Substitutions in a minibinder against a P-II family nitrogen regulator

The target is a P-II family nitrogen regulator from Bacillota.

Target sequence: MKLLLIVLNKVELLDTLLERFMDNGIHGATILNSTGMARELAKSNHDLPIFGNLRYIIDPEREESKTIFIVLKDEQVEEAKKIVRDVVGDISKPDTAVIFTLPVLSAEGVDF

Starting binder: SIERRVEGAKTIFRQLGSVFASAIKKGADKEKLKNTFQQIASQILEQLREDGASEEQLREARRVAEEGFALLN

Predicted starting complex, target first:
Amino acid sequence: MKLLLIVLNKVELLDTLLERFMDNGIHGATILNSTGMARELAKSNHDLPIFGNLRYIIDPEREESKTIFIVLKDEQVEEAKKIVRDVVGDISKPDTAVIFTLPVLSAEGVDF
Amino acid sequence: SIERRVEGAKTIFRQLGSVFASAIKKGADKEKLKNTFQQIASQILEQLREDGASEEQLREARRVAEEGFALLN
Repeated sequence: MKLLLIVLNKVELLDTLLERFMDNGIHGATILNSTGMARELAKSNHDLPIFGNLRYIIDPEREESKTIFIVLKDEQVEEAKKIVRDVVGDISKPDTAVIFTLPVLSAEGVDF
Repeated sequence: SIERRVEGAKTIFRQLGSVFASAIKKGADKEKLKNTFQQIASQILEQLREDGASEEQLREARRVAEEGFALLN
């Protein structure tokens, strides 16, 4: 058994990814959510008004990453990684996805 | 890119800490979840080292793991 951890930066693709997993017999994914990170200086704000010497940053809709946990049989790992690449595209590009594959030690190691 | 993998690891540590802390508050087995967190963090940190992360990057990732683990106490 392996534990597959996927940090999905393109959160809009989450539903598509989960559908593809389910279509290929991959079930029981657990999804973690990170919330609350503001992007201060990422909004250089050529569209923002500047009042006198005051410059302010409008916080756009917060981006969040989703972390997906999947316990897989060893033979499913490469197919699952292929599905991620098919859905997300070239993961070498920024803001796509990051994958870790970890060994699962015993039944008492991780509760899935 | 090792930089992206380090940032991904930090994201995992924060999210896992928050989720495990919530599960403990709802009655999950605290010691089991603490052990699970430590196993996952140790394995990710070792993979980052094998992937060529610098000592500074490893220290930063470990610091974030410790912050996530602290939520479980």

All structures and effects on binding described here come from computation, not from experiment.

The first candidate, p.Arg5Gly, is predicted to diminish binding. In the binder's first helix, Arg5 hydrogen-bonds to the backbone of target Ile99 and rests on Phe100, whereas glycine only grazes Val98 and Phe100. The pose shifts, and binder Gln47 loses its hydrogen bond to target Thr101. Glycine's flexibility may also unsettle the helix. The starting design remains the incumbent, the best design so far and the basis for each new candidate.

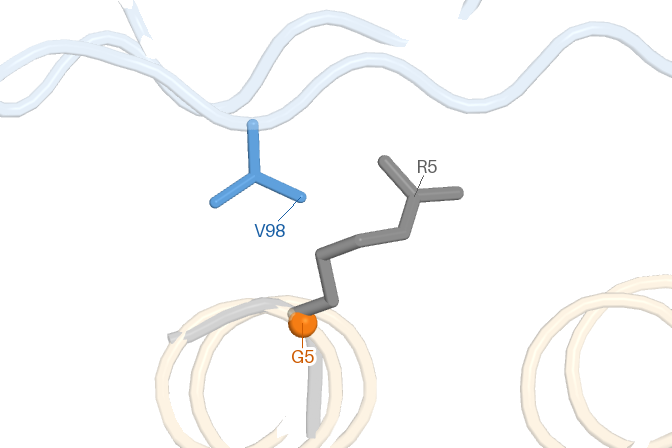
p.Arg5Gly near target Val98, with the old binder laid onto the new pose, the old side chain gray, the new one orange and target residues blue. Throughout, dashed lines are the polar contacts of just the one model drawn; the text follows the consensus of the predictions, so the two can differ.

With p.Gln15Leu, binding is predicted to diminish sharply. Gln15, in the first helix, hydrogen-bonds to target Thr67 and to the backbone of Ser65 and Thr67. Leucine's side chain can form no such bonds, a likely reason why the candidate cannot be placed reliably on the target.

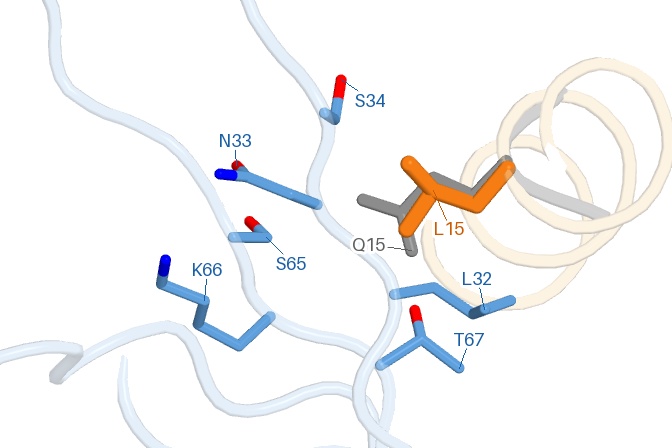
p.Gln15Leu laid onto the earlier pose, near target Ser65, Lys66 and Thr67.

The substitution p.Leu48Phe is predicted to diminish binding greatly. Leu48, in the second helix, lies against target Phe100, and with phenylalanine the complex becomes uncertain. Both residues are hydrophobic, so the larger, rigid ring may simply not fit.

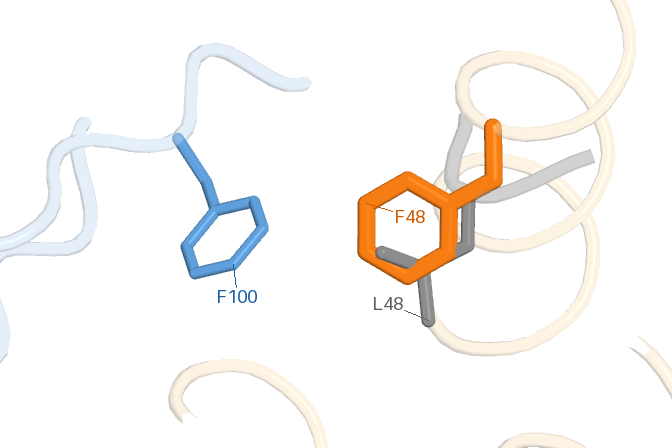
p.Leu48Phe beside target Phe100.

Next, p.Val19Tyr is predicted to boost binding greatly. Valine at this first-helix position reaches only target Leu32, while tyrosine also meets Phe69 and Phe112. The pose shifts and binder Leu16 leaves Phe69, but the ring plausibly compensates by covering more hydrophobic surface. This candidate becomes the incumbent.

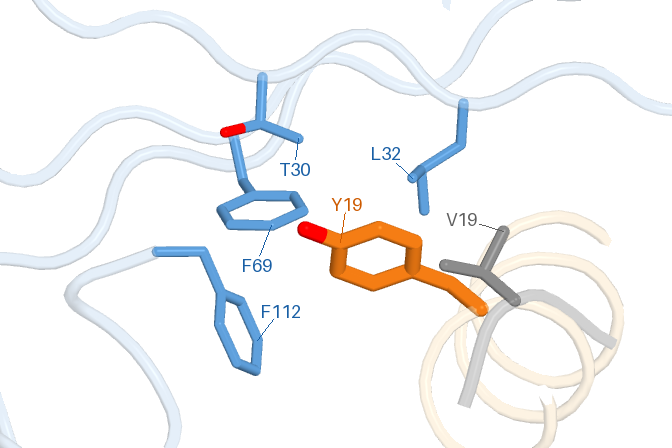
p.Val19Tyr among target Thr30, Leu32, Phe69 and Phe112.

For p.Gln43Val, predicted binding is about unchanged. Gln43, in the second helix, touches target Leu102 and Pro103, and valine keeps only Leu102. New contacts from binder Thr36 and Ile40 to target Phe112 may offset the loss. The incumbent keeps glutamine.

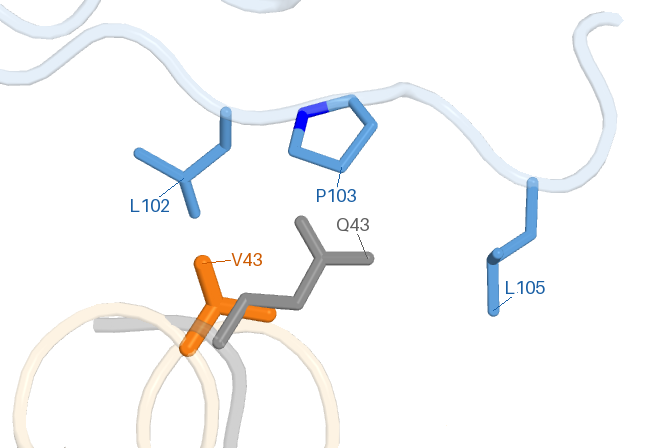
p.Gln43Val near target Leu102, Pro103 and Leu105.

The candidate p.Arg5Tyr is predicted to bind about as well as the incumbent. Like arginine, tyrosine lies against target Val98 and Phe100, but the hydrogen bond to Ile99 disappears, as does that from binder Arg4 to target Thr96. Neither bond appears essential. The substitution is not kept.

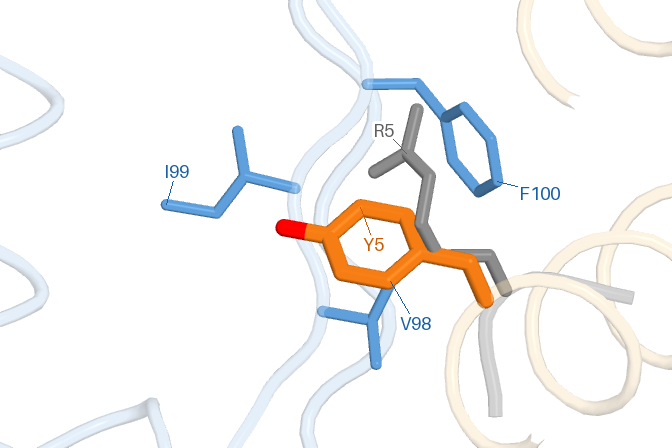
p.Arg5Tyr beside target Val98, Ile99 and Phe100.

On the Tyr19 background, p.Gln15Leu is predicted to diminish binding severely. Here Gln15 touches target Leu32 and Asn33 as well as bonding to Ser65 and Thr67. Leucine again yields no dependable complex, suggesting that hydrophobic contact cannot replace the polar bonds.

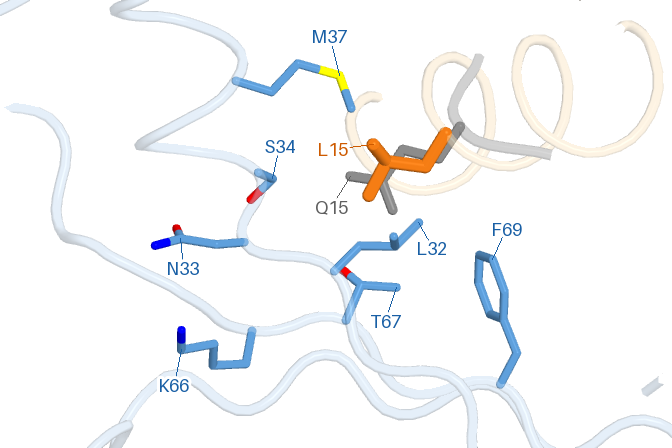
p.Gln15Leu among target Leu32, Asn33, Lys66 and Thr67.

Introducing p.Ala9Asn is predicted to diminish binding drastically. The small methyl group of Ala9, in the first helix, sits against target Phe100, and the asparagine version finds no clear binding position. A larger, polar side chain probably suits this hydrophobic spot poorly, and asparagine is also a weak helix former.

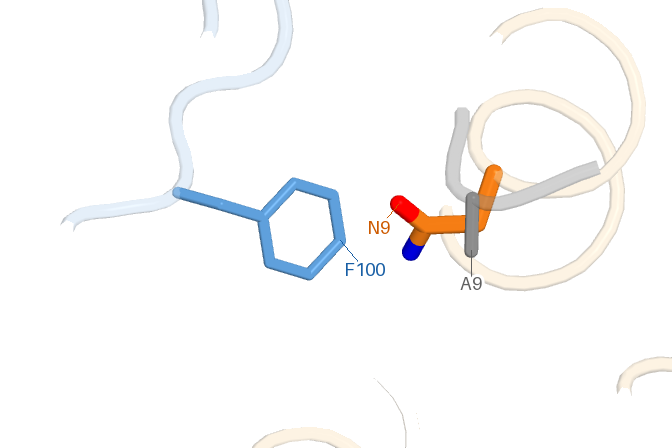
p.Ala9Asn laid onto the earlier pose, beside target Phe100.

The substitution p.Tyr19Ile is predicted to diminish binding substantially. Isoleucine retains target Leu32 but gives up Phe69 and Phe112. Binder Arg5 also loses target Val98, and binder Gln15 loses Leu32 and Asn33. Isoleucine thus resembles the original valine, implying that hydrophobicity without the ring's reach is insufficient.

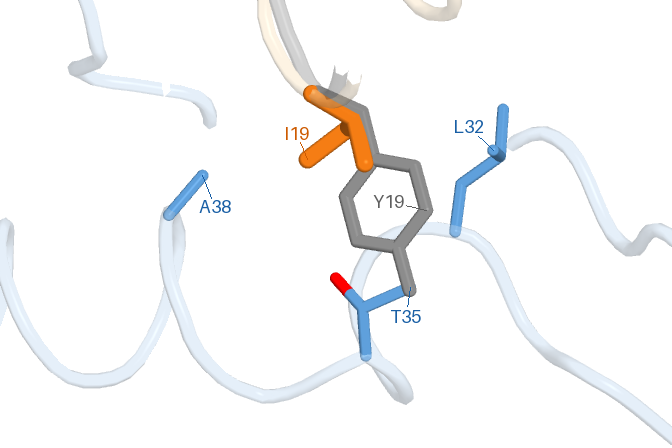
p.Tyr19Ile near target Leu32, Thr35 and Ala38, with the old binder laid onto the new pose.

With p.Leu33Lys, the prediction is a boost in binding. Leu33, in the second helix, only brushes target Gly109. Lysine hydrogen-bonds to the backbone of target Phe112, and binder Ile40 gains contact with that same residue. The long, positively charged side chain may help secure the acidic end of the target chain. Lys33 joins Tyr19 in the new incumbent.

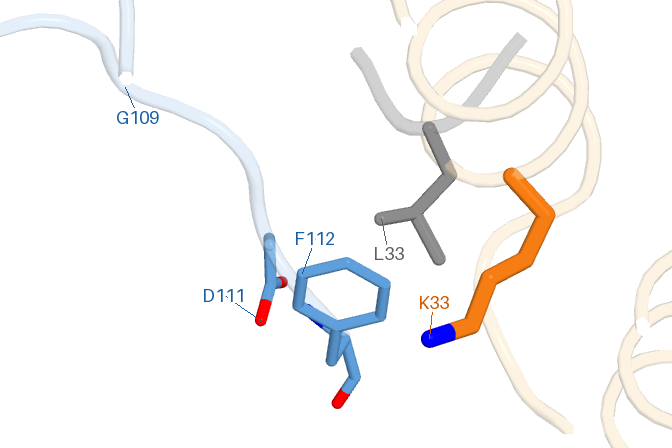
p.Leu33Lys near target Gly109, Asp111 and Phe112.

For p.Gln47Lys, binding is predicted to diminish steeply. Gln47, in the second helix, hydrogen-bonds to the backbone of target Thr101, and with lysine the binder's placement is unresolved. An amide can both donate and accept hydrogen bonds, while lysine only donates and brings a charge, which may suit this strand badly.

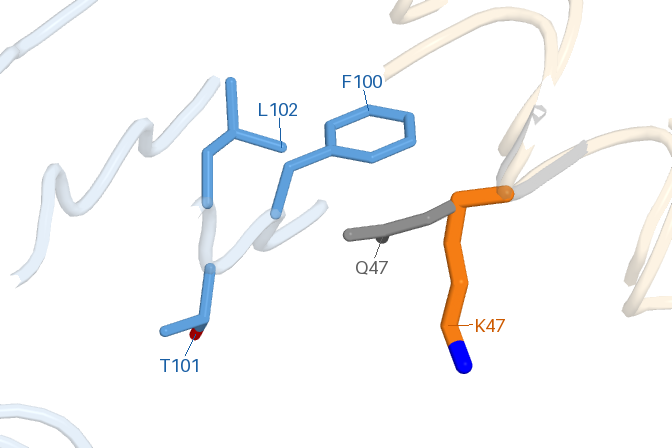
p.Gln47Lys laid onto the earlier pose, near target Phe100, Thr101 and Leu102.

The candidate p.Arg5Gln leaves predicted binding essentially level. Glutamine lacks arginine's bond to target Ile99 and makes only faint contact with Val98 and Phe100. Glycine had similarly faint contacts, so its penalty may owe more to helix flexibility than to lost interactions. Arg5 stays.

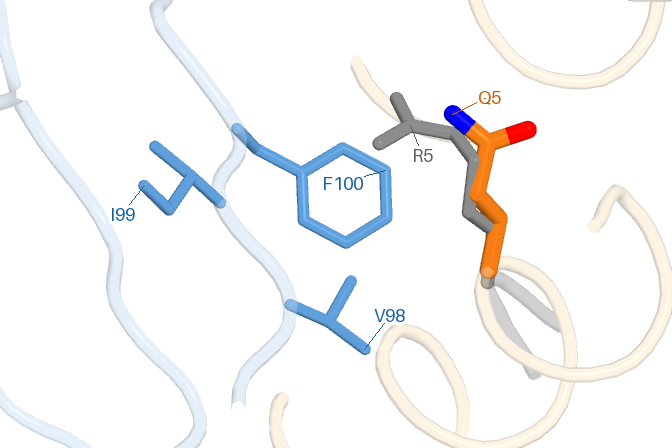
p.Arg5Gln beside target Val98, Ile99 and Phe100.

Applied to the present incumbent, p.Leu48Phe is predicted to diminish binding heavily. Leucine still rests on target Phe100, and phenylalanine once more leaves the complex ill defined. The substitutions adopted elsewhere do not seem to have made room for a ring.

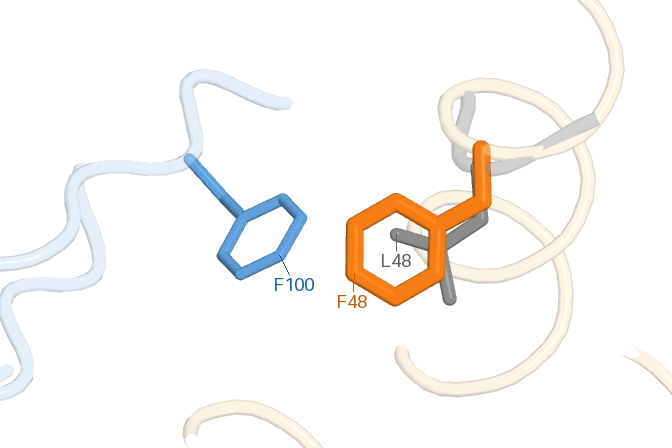
p.Leu48Phe laid onto the earlier pose, next to target Phe100.

The pair p.Ile12Tyr/p.Lys33Met is predicted to diminish binding greatly, and gives no trustworthy structure. Ile12, in the first helix, nestles against target Leu5, Val7 and Phe100, where tyrosine could be too bulky. Methionine cannot reproduce the hydrogen bond from binder Lys33 to target Phe112. Either substitution, or both, could be responsible.

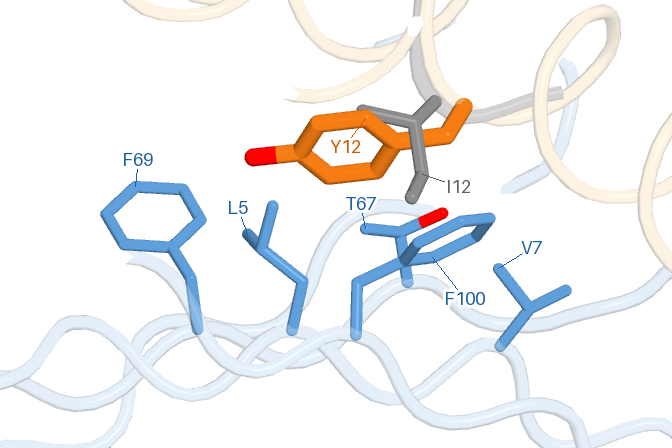
p.Ile12Tyr laid onto the earlier pose, among target Leu5, Val7, Phe69 and Phe100.

Together, p.Gly8Ala/p.Gln15His are predicted to boost binding. Gly8, in the first helix, scarcely reaches target Val7 and Phe100, whereas alanine fits against Val7 and Val98 and generally stabilizes helices. His15 gives up glutamine's bonds to the target backbone but keeps a hydrogen bond to Thr67, retains contact with Leu32, Asn33 and Ser34, and now leans on Lys66 and Thr67. Binder Ser18 gains a bond to the backbone of target Ser34. The credit cannot be divided between the substitutions, and both enter the incumbent.

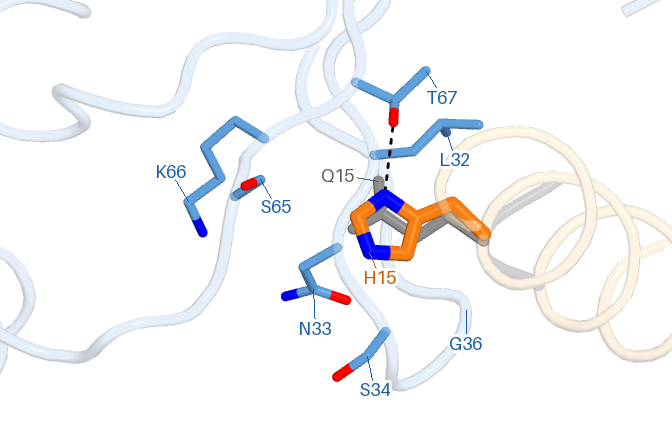
p.Gln15His among target Leu32, Asn33, Ser34, Lys66 and Thr67.

The combination p.Arg5Lys/p.Ala8Val is predicted to diminish binding markedly. Lys5 loses the bond to target Ile99 and hardly meets Phe100, while Val8 adds Phe100 to alanine's contacts. Binder Ser18 trades its bond to target Ser34 for contact with Met37, and binder Tyr19 trades Ala38 for Thr30. Since position 5 tolerated tyrosine and glutamine, crowding by the branched valine is plausible, but neither substitution is tested alone. The incumbent stands.

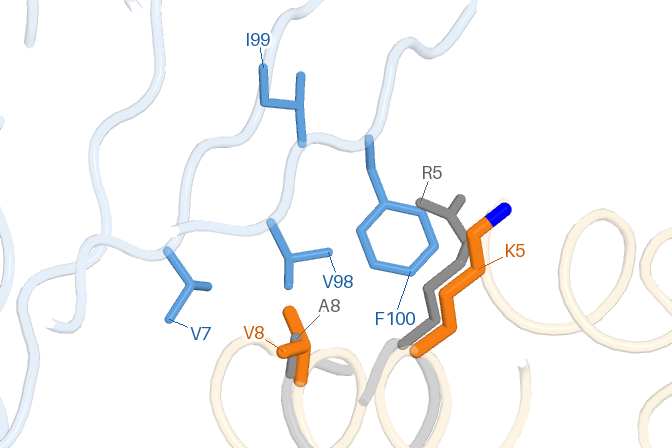
p.Arg5Lys/p.Ala8Val near target Val7, Val98, Ile99 and Phe100.

With p.Tyr19Lys, binding is predicted to diminish. In the incumbent, Tyr19 spans target Leu32, Gly36, Ala38 and Phe112, while lysine holds only Leu32. The hydrogen bond to the target Ser34 backbone passes from binder Ser18 to His15, and binder Thr36 gains contact with target Gly109. These adjustments apparently cannot replace the broad ring, and tyrosine stays.

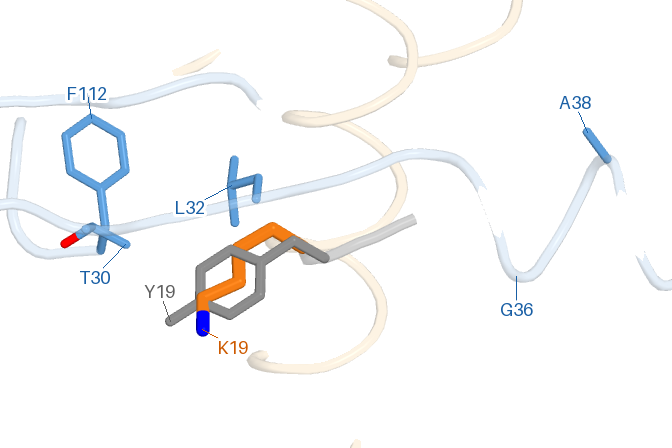
p.Tyr19Lys near target Leu32, Gly36, Ala38 and Phe112.

The best design overall is p.Gly8Ala/p.Gln15His/p.Val19Tyr/p.Leu33Lys, which is predicted to bind far better than the starting binder and has a confidently modelled interface. In this complex, binder Lys33 forms a salt bridge and a backbone hydrogen bond with target Asp111.

Final binder: SIERRVEAAKTIFRHLGSYFASAIKKGADKEKKKNTFQQIASQILEQLREDGASEEQLREARRVAEEGFALLN

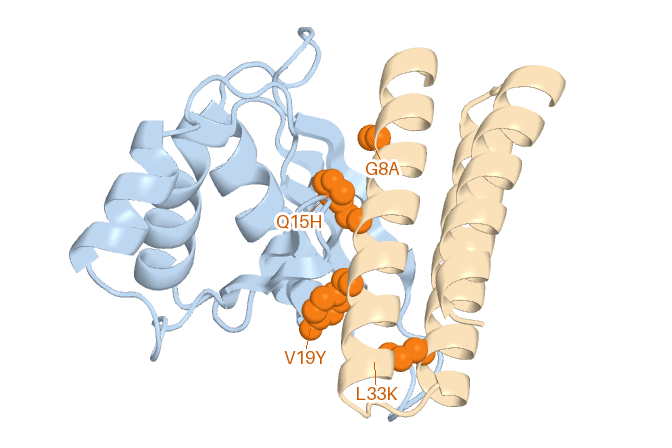
The whole final complex, with the target pale blue, the binder pale orange and the side chains that differ from the start as orange spheres.

The predictions favor a binder that covers the target's hydrophobic strands with closely fitted side chains. Around target Leu5, Val7, Val98, Phe100 and Leu102, that means small residues at binder positions 8 and 9 and aliphatic ones at 12, 44 and 48. Asparagine at 9 and phenylalanine at 48 are disfavored, while valine at 8 and tyrosine at 12 are suspect only from paired substitutions. Extra bulk pays at position 19, where tyrosine reaches from target Leu32 to Phe112 and outperforms valine, isoleucine and lysine.

Around this hydrophobic center, the predictions favor well-placed polar groups: histidine or glutamine rather than leucine at binder position 15 for target Thr67, glutamine rather than lysine at 47 for the Thr101 backbone, and lysine at 33 for Asp111 and Phe112. Binder Arg4 bonds extensively to the target segment from Ile91 to Ala97, although no candidate tests its replacement. Position 43 accepts valine, and position 5 accepts tyrosine or glutamine, but glycine there is best avoided.